Designing a minibinder against Sphingorhabdus TonB

The starting design was a 65-residue minibinder that laid three strands and a helix against the energy transducer TonB from Sphingorhabdus. All structures and outcomes here came from models, and none was tested experimentally.

Target sequence: MAMKPILYTGICAAMLCAAPCSASSAEGSGVASSVEAITADYPVRALREGRQGTVIVQVTVAPDGRPKSCLVSSSSGHADLDRAACTSAMRAGGFPPISAQAGERHYLRKAEFRIEE

Starting binder: DYYIKFYPQYDGDDDEFVYYAELYVKNKDGEFKLVDPVASKSFDKKKQKRIEKKFKKIAEKKLNQ

Structure prediction before any mutation:
């Protein structure tokens, strides 16, 4: 009961928890630091019906530069726009090969669906 | 230090054209980056001039930063 918890203060300090997360993310958290804008193929029905919005997608890319998957990170509220954003982001390329030891990378892309009337 | 691109794109599935306008602005690294795309069912001359005026203002603002 009179044990001294002080022994934990210096050693178990946030250092251990912070180090694994930060070190494993390794500056390269796989994320381009900014969201790169793209021109996505505007679905004709969405354009005709006036559906607009902004989609942010995350493309997962293999080390050889091949896109493997796409996740909608921020939806426009319209499924057809969201799907078009992913399809266009994966097709657009711009994913250079990297070292196989770096593993998969994640790229953020912003597809803006805006209509000029 | 900026440019505007207008182009049609044919959609074979719907047999229609979609018209795009894109603004590219040179960043501090000397690379042109897409800033603001818009789409339309048509571009007439009045609409193109309006877009050019808007994009010029946006480009000048970004270049002055």
């Amino acid at each position: 009961m009179a044990m001294k918890p002080i022994l934990y203060t210096g050693i178990c300090a946030a250092m251990l928890c912070a180090a694994p997360c930060s070190a494993s993310s390794a500056e390269g958290s796989g994320v381009a630091s900014s969201v790169e804008a793209i021109t996505a193929d505007y679905p004709v029905r969405a354009l005709r019906e006036g559906r607009q919005g902004t989609v942010i997608v995350q493309v997962t890319v293999a080390p050889d530069g091949r896109p493997k998957s796409c996740l909608v990170s921020s939806s426009s509220g319209h499924a057809d726009l969201d799907r078009a954003a992913c399809t266009s982001a994966m097709r657009a390329g711009g994913f250079p090969p990297i070292s196989a030891q770096a593993g998969e990378r994640h790229y953020l892309r912003k597809a803006e669906f805006r209509i000029e009337e | 230090d900026y440019y505007i691109k207008f182009y049609p794109q044919y959609d074979g599935d719907d047999d229609e054209f979609v018209y795009y306008a894109e603004l590219y602005v040179k960043n501090k690294d000397g690379e042109f980056k897409l800033v603001d795309p818009v789409a339309s069912k048509s571009f007439d001359k009045k609409k193109q001039k309006r877009i050019e005026k808007k994009f010029k203002k946006i480009a000048e603002k970004k270049l002055n930063q």

The binder's third strand paired with a target strand, with backbone hydrogen bonds from binder A39 to target R114 and E116. Its sheet also covered the target loop from E36 to Y42 and reached helical residues V44, L47 and R48, while its helix lay beside target E116 and E117. Each variant was compared with the template, meaning the best design up to that point.

What E22R/V38A did, basically, was sharply reduce predicted binding. Binder E22, on the second strand, had hydrogen-bonded to target T39, and binder V38, on the third, had packed against target R114 and E116. The variant had no reliable pose, and either the charge reversal or the smaller side chain could have been responsible.

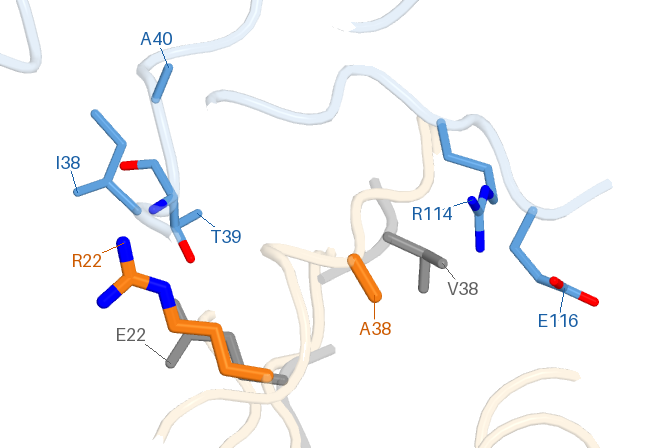
E22R/V38A overlaid on the template pose near target T39, R114 and E116, with old side chains gray, new ones orange and target residues blue. The close-ups each come from a single predicted structure, whose polar contacts are dashed; the discussion ignores those that don't recur across predictions.

Against the target, K47R made for a far worse predicted binder. The lysine, in the binder's helix, had rested against target E116 and E117. Arginine kept the positive charge, yet the model could not place the variant confidently, a result the original contacts did not explain.

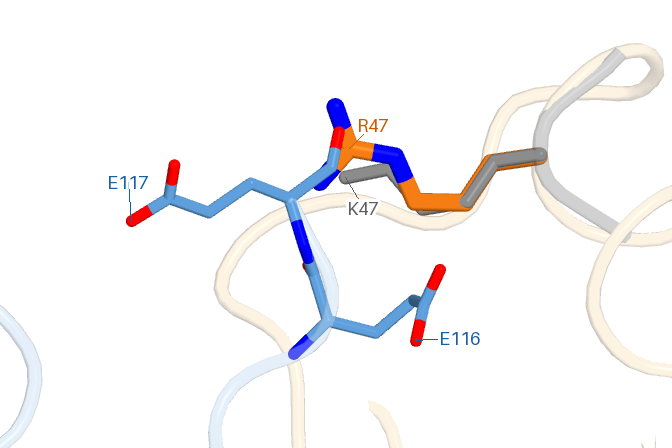
K47R overlaid on the template pose near target E116 and E117.

Here's the takeaway for L34F: predicted binding deteriorated greatly. Binder L34, on the third strand, had nestled against target A37, I38 and T39. No dependable pose emerged, perhaps because a rigid ring could not follow the loop as leucine had.

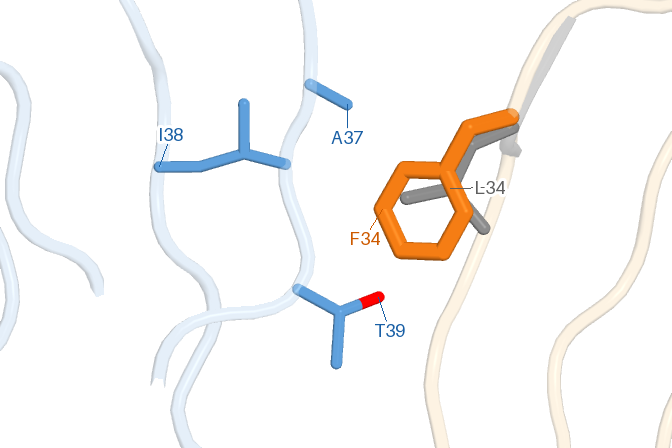
L34F overlaid on the template pose near target A37, I38 and T39.

What D29Q/D36K did was boost predicted binding, and this variant became the template. Binder position 29, in a loop, made no lasting target contact in either form. On the third strand, binder D36 had formed a salt bridge with target R114 while sitting near the like-charged E112. Lysine reversed the arrangement, packing on and pairing with E112 while lying near R114. E112 may have been the more useful partner, but the two swaps were never separated.

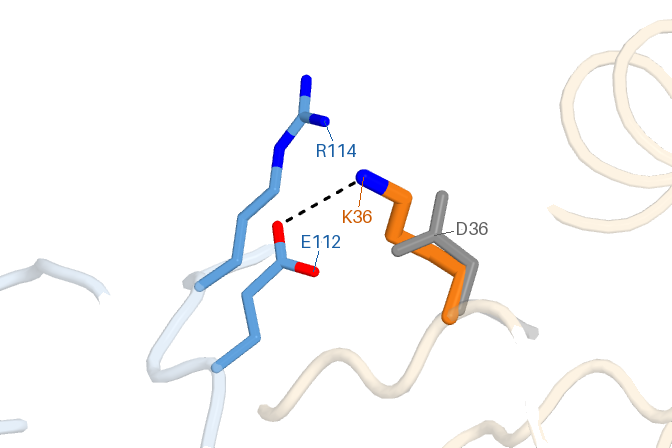
D36K beside target E112 and R114.

Against the target, D14E made for an essentially unchanged binder in the model. This binder loop residue had touched target V44 and formed a salt bridge with R48. The longer glutamate kept both and also reached target R45, but an extra, probably exposed, charge pair seemed to add little. The swap was not kept.

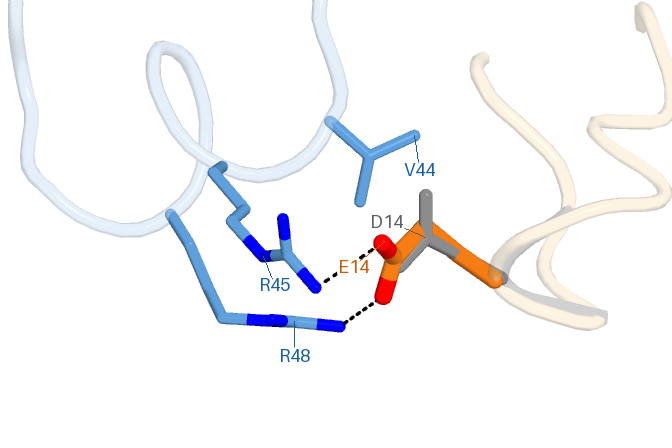
D14E beside target V44, R45 and R48.

The takeaway for K33R/L34F was that predicted binding deteriorated severely. Binder K33, on the third strand, had only grazed target E36, while L34 had lain against the target loop. The pose was again uncertain. Phenylalanine had been enough to do this alone, and the added arginine did not rescue it.

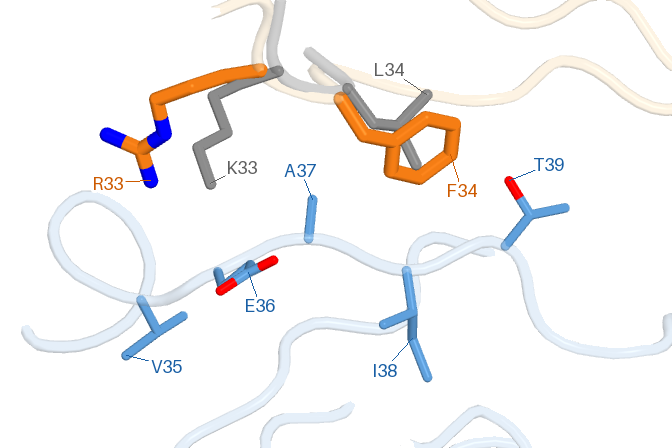
K33R/L34F overlaid on the template pose near target residues V35 through T39.

What V38L did, basically, was cut predicted binding steeply. In this template, binder V38 packed against target E116, beside the paired backbones. Leucine gave no trustworthy pose. Valine is compact and favors strands, so leucine may have crowded the pairing or supported it less well.

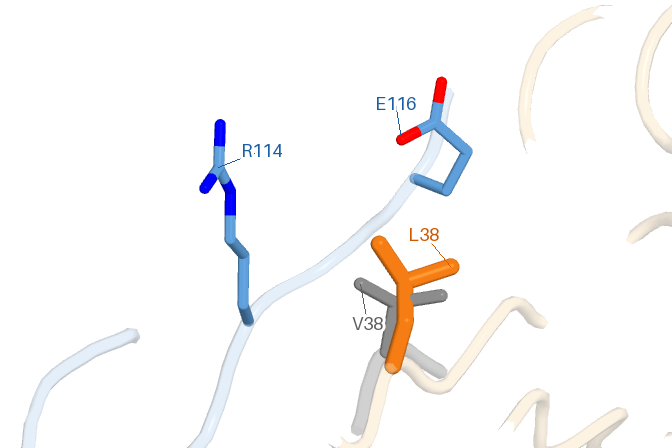
V38L overlaid on the template pose near target R114 and E116.

Against the target, K41P made for about the same predicted binding. Binder K41, in the loop after the third strand, had touched target L47 with its charge close to R48. Proline kept the L47 contact and removed that repulsion, while binder K47 lost a hydrogen bond to the target E116 backbone. Gains and losses may have canceled, and the template stayed.

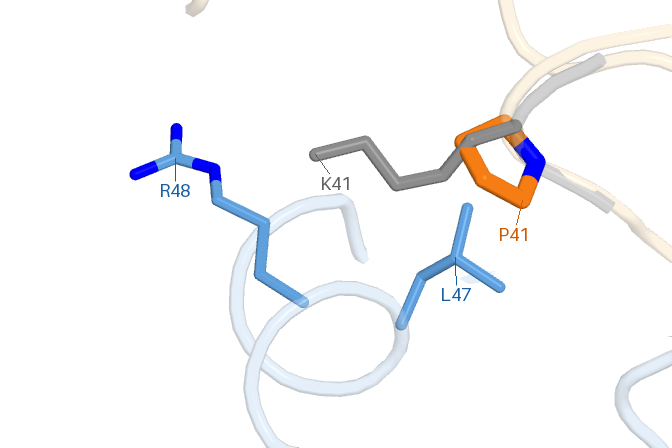
K41P beside target L47 and R48.

For K54Y, the takeaway was that predicted binding fell a long way. Binder K54, in the helix, had formed a salt bridge with target E116. Tyrosine could not supply that charge and added a bulky ring, either of which might explain why no convincing pose was found.

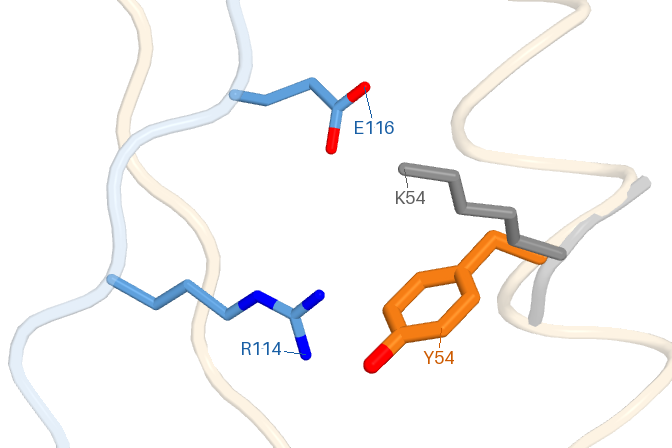
K54Y overlaid on the template pose near target R114 and E116.

What L34E did was greatly weaken predicted binding. It put a carboxylate where the binder's leucine had packed against target A37, I38 and T39, and the binder's placement became uncertain. Charge probably suited this largely nonpolar patch poorly, although the phenylalanine result suggested that shape mattered too.

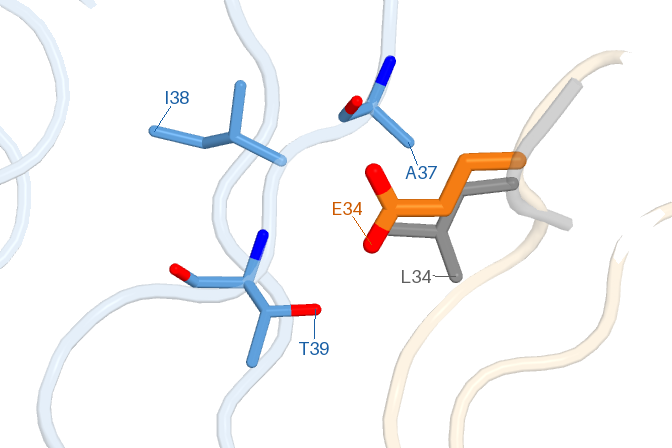
L34E overlaid on the template pose near target A37, I38 and T39.

Against the target, D11H made for a worse predicted binder. Both aspartate and histidine, on the binder's first strand, packed against target V44. Binder K47 lost its hydrogen bond to the target E116 backbone, but that had also happened with K41P at no net cost, so the contacts left the decline unexplained.

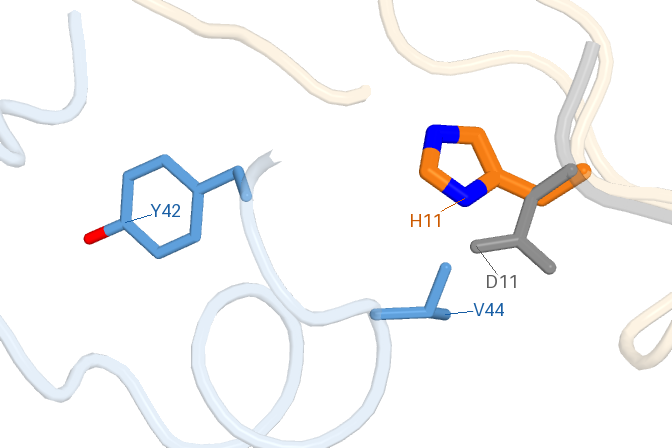
D11H beside target Y42 and V44.

Here's the takeaway for L34I: predicted binding dropped drastically. Isoleucine matches leucine in size and hydrophobicity but branches closer to the backbone, and it yielded no credible pose. Taken with the other swaps at binder position 34, this suggested that target A37, I38 and T39 accommodated leucine's particular shape.

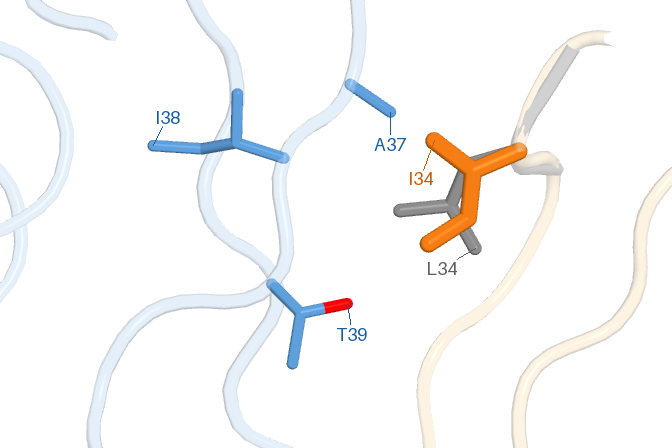
L34I overlaid on the template pose near target A37, I38 and T39.

What E16L did, basically, was strengthen predicted binding, and it was carried into the template. Binder E16, on the second strand, had touched target V44 and formed a salt bridge with R48. Leucine kept only the V44 contact, and binder K47 again lost its bond to the target E116 backbone. A nonpolar partner for V44 was apparently worth more than these polar contacts, perhaps because binder D14 could still pair with R48.

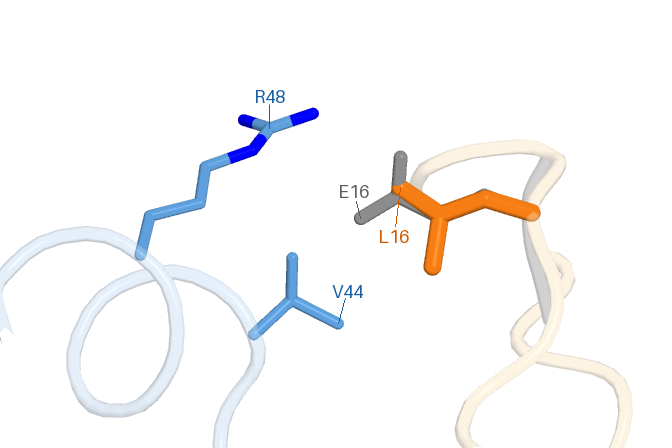
E16L beside target V44 and R48, with the earlier binder overlaid on the variant's pose.

Against the target, Y20I made for a much poorer predicted binder. Binder Y20, on the second strand, had packed against target T39 and Y42 and hydrogen-bonded to the Y42 backbone. Isoleucine, shorter and without a hydroxyl, only brushed T39, and binder P37 lost its own T39 contact. Binder Q9 picked up a hydrogen bond to the target Y42 backbone, which evidently could not replace the tyrosine's combination of packing and bonding.

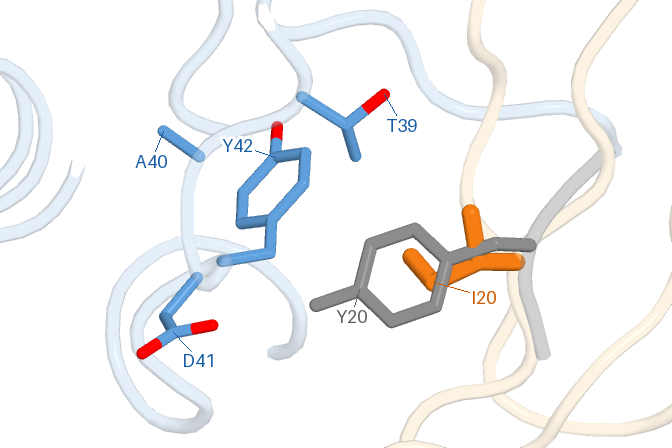
Y20I beside target T39, A40, D41 and Y42.

The takeaway for K41L was that predicted binding improved, making this the new template. Leucine in this binder loop packed against target L47 and R48, as lysine had, though the pose shifted. Proline had also removed the charge, on an earlier template and without benefit. The gain therefore plausibly came from leucine's fuller nonpolar contact with L47 and the hydrocarbon stem of R48, or from the shift itself.

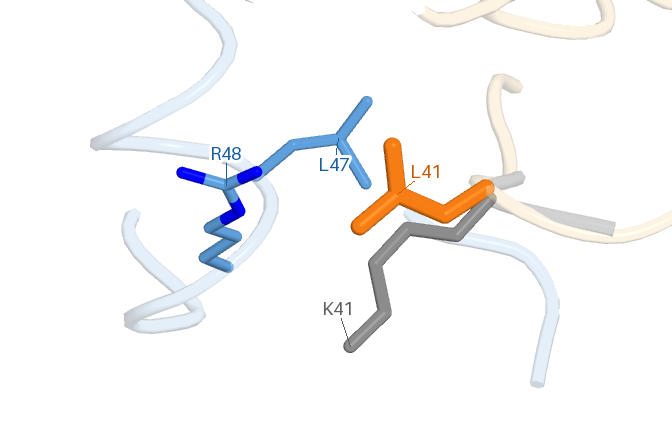
K41L beside target L47 and R48, with the earlier binder overlaid on the variant's pose.

What D14E/K56R did was leave predicted binding about as it was. Glutamate reproduced the aspartate's contacts with target V44 and R48, and binder position 56, in the helix, had no consistent target contact before or after. Binder K47 gained a hydrogen bond to the target E117 backbone without evident benefit, and neither swap was kept.

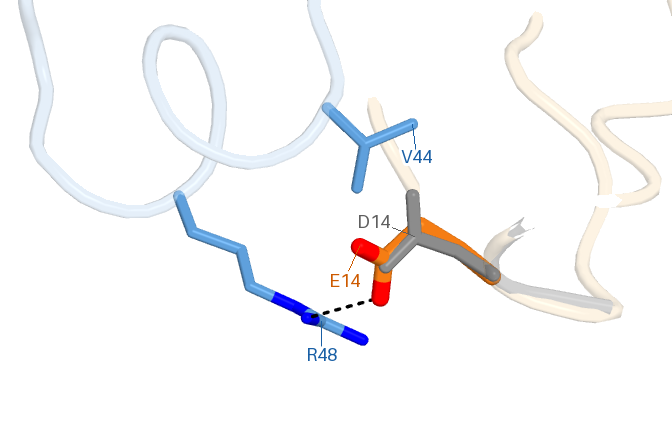
D14E beside target V44 and R48.

Against the target, K5R/D14E made for a virtually unchanged predicted binder. Neither side chain at binder position 5, on the first strand, engaged the target steadily, and glutamate again preserved the V44 and R48 contacts. Either acid seemed adequate at position 14, and the template was retained.

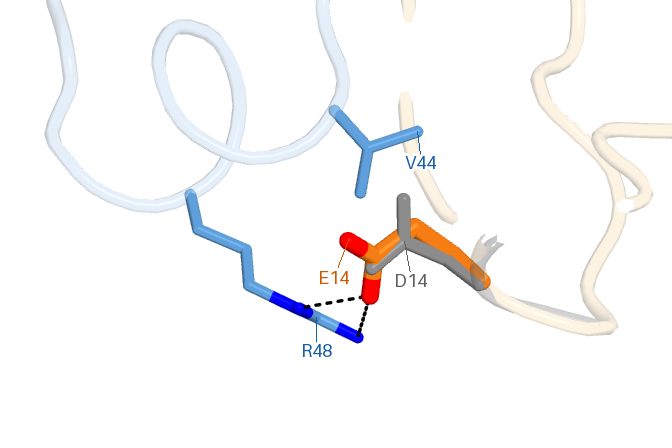
D14E with target V44 and R48 alongside.

The best design overall carried E16L/D29Q/D36K/K41L. It was predicted to bind far better than the start, with a confidently modelled interface.

Final binder: DYYIKFYPQYDGDDDLFVYYAELYVKNKQGEFKLVKPVASLSFDKKKQKRIEKKFKKIAEKKLNQ

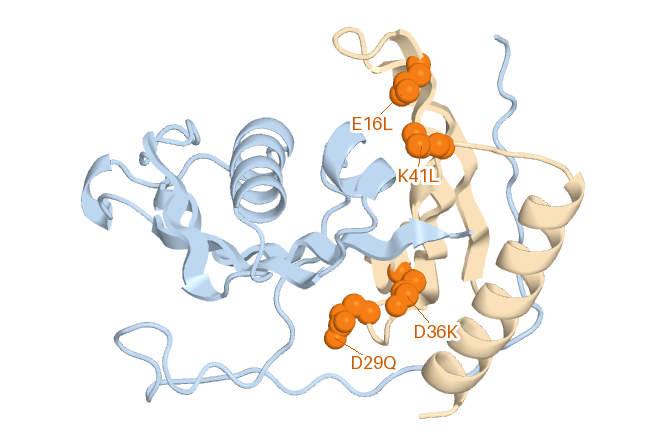
The final complex, with the target pale blue, the binder pale orange and side chains that differ from the start as orange spheres.

For this target, the predictions favored a strand paired with target R114 and E116 through the backbone of binder A39, with a compact valine beside it at 38. The target loop was best served by leucine at binder position 34 and by tyrosine at 20, which offered both a ring and a hydrogen bond. On the target helix, leucines at binder positions 16 and 41 were favored against V44, L47 and R48, with either acid at 14 to pair with R48 and aspartate preferred to histidine at 11.

Around target E116, the models favored keeping binder lysines 47 and 54. Lysine at binder position 36 faced target E112 and E22 bonded to target T39, though neither was changed in isolation. The predictions argued against reshaping positions 34 and 38, shortening 20 or removing the charge at 54, and they warned that even a conservative swap such as K47R could be costly.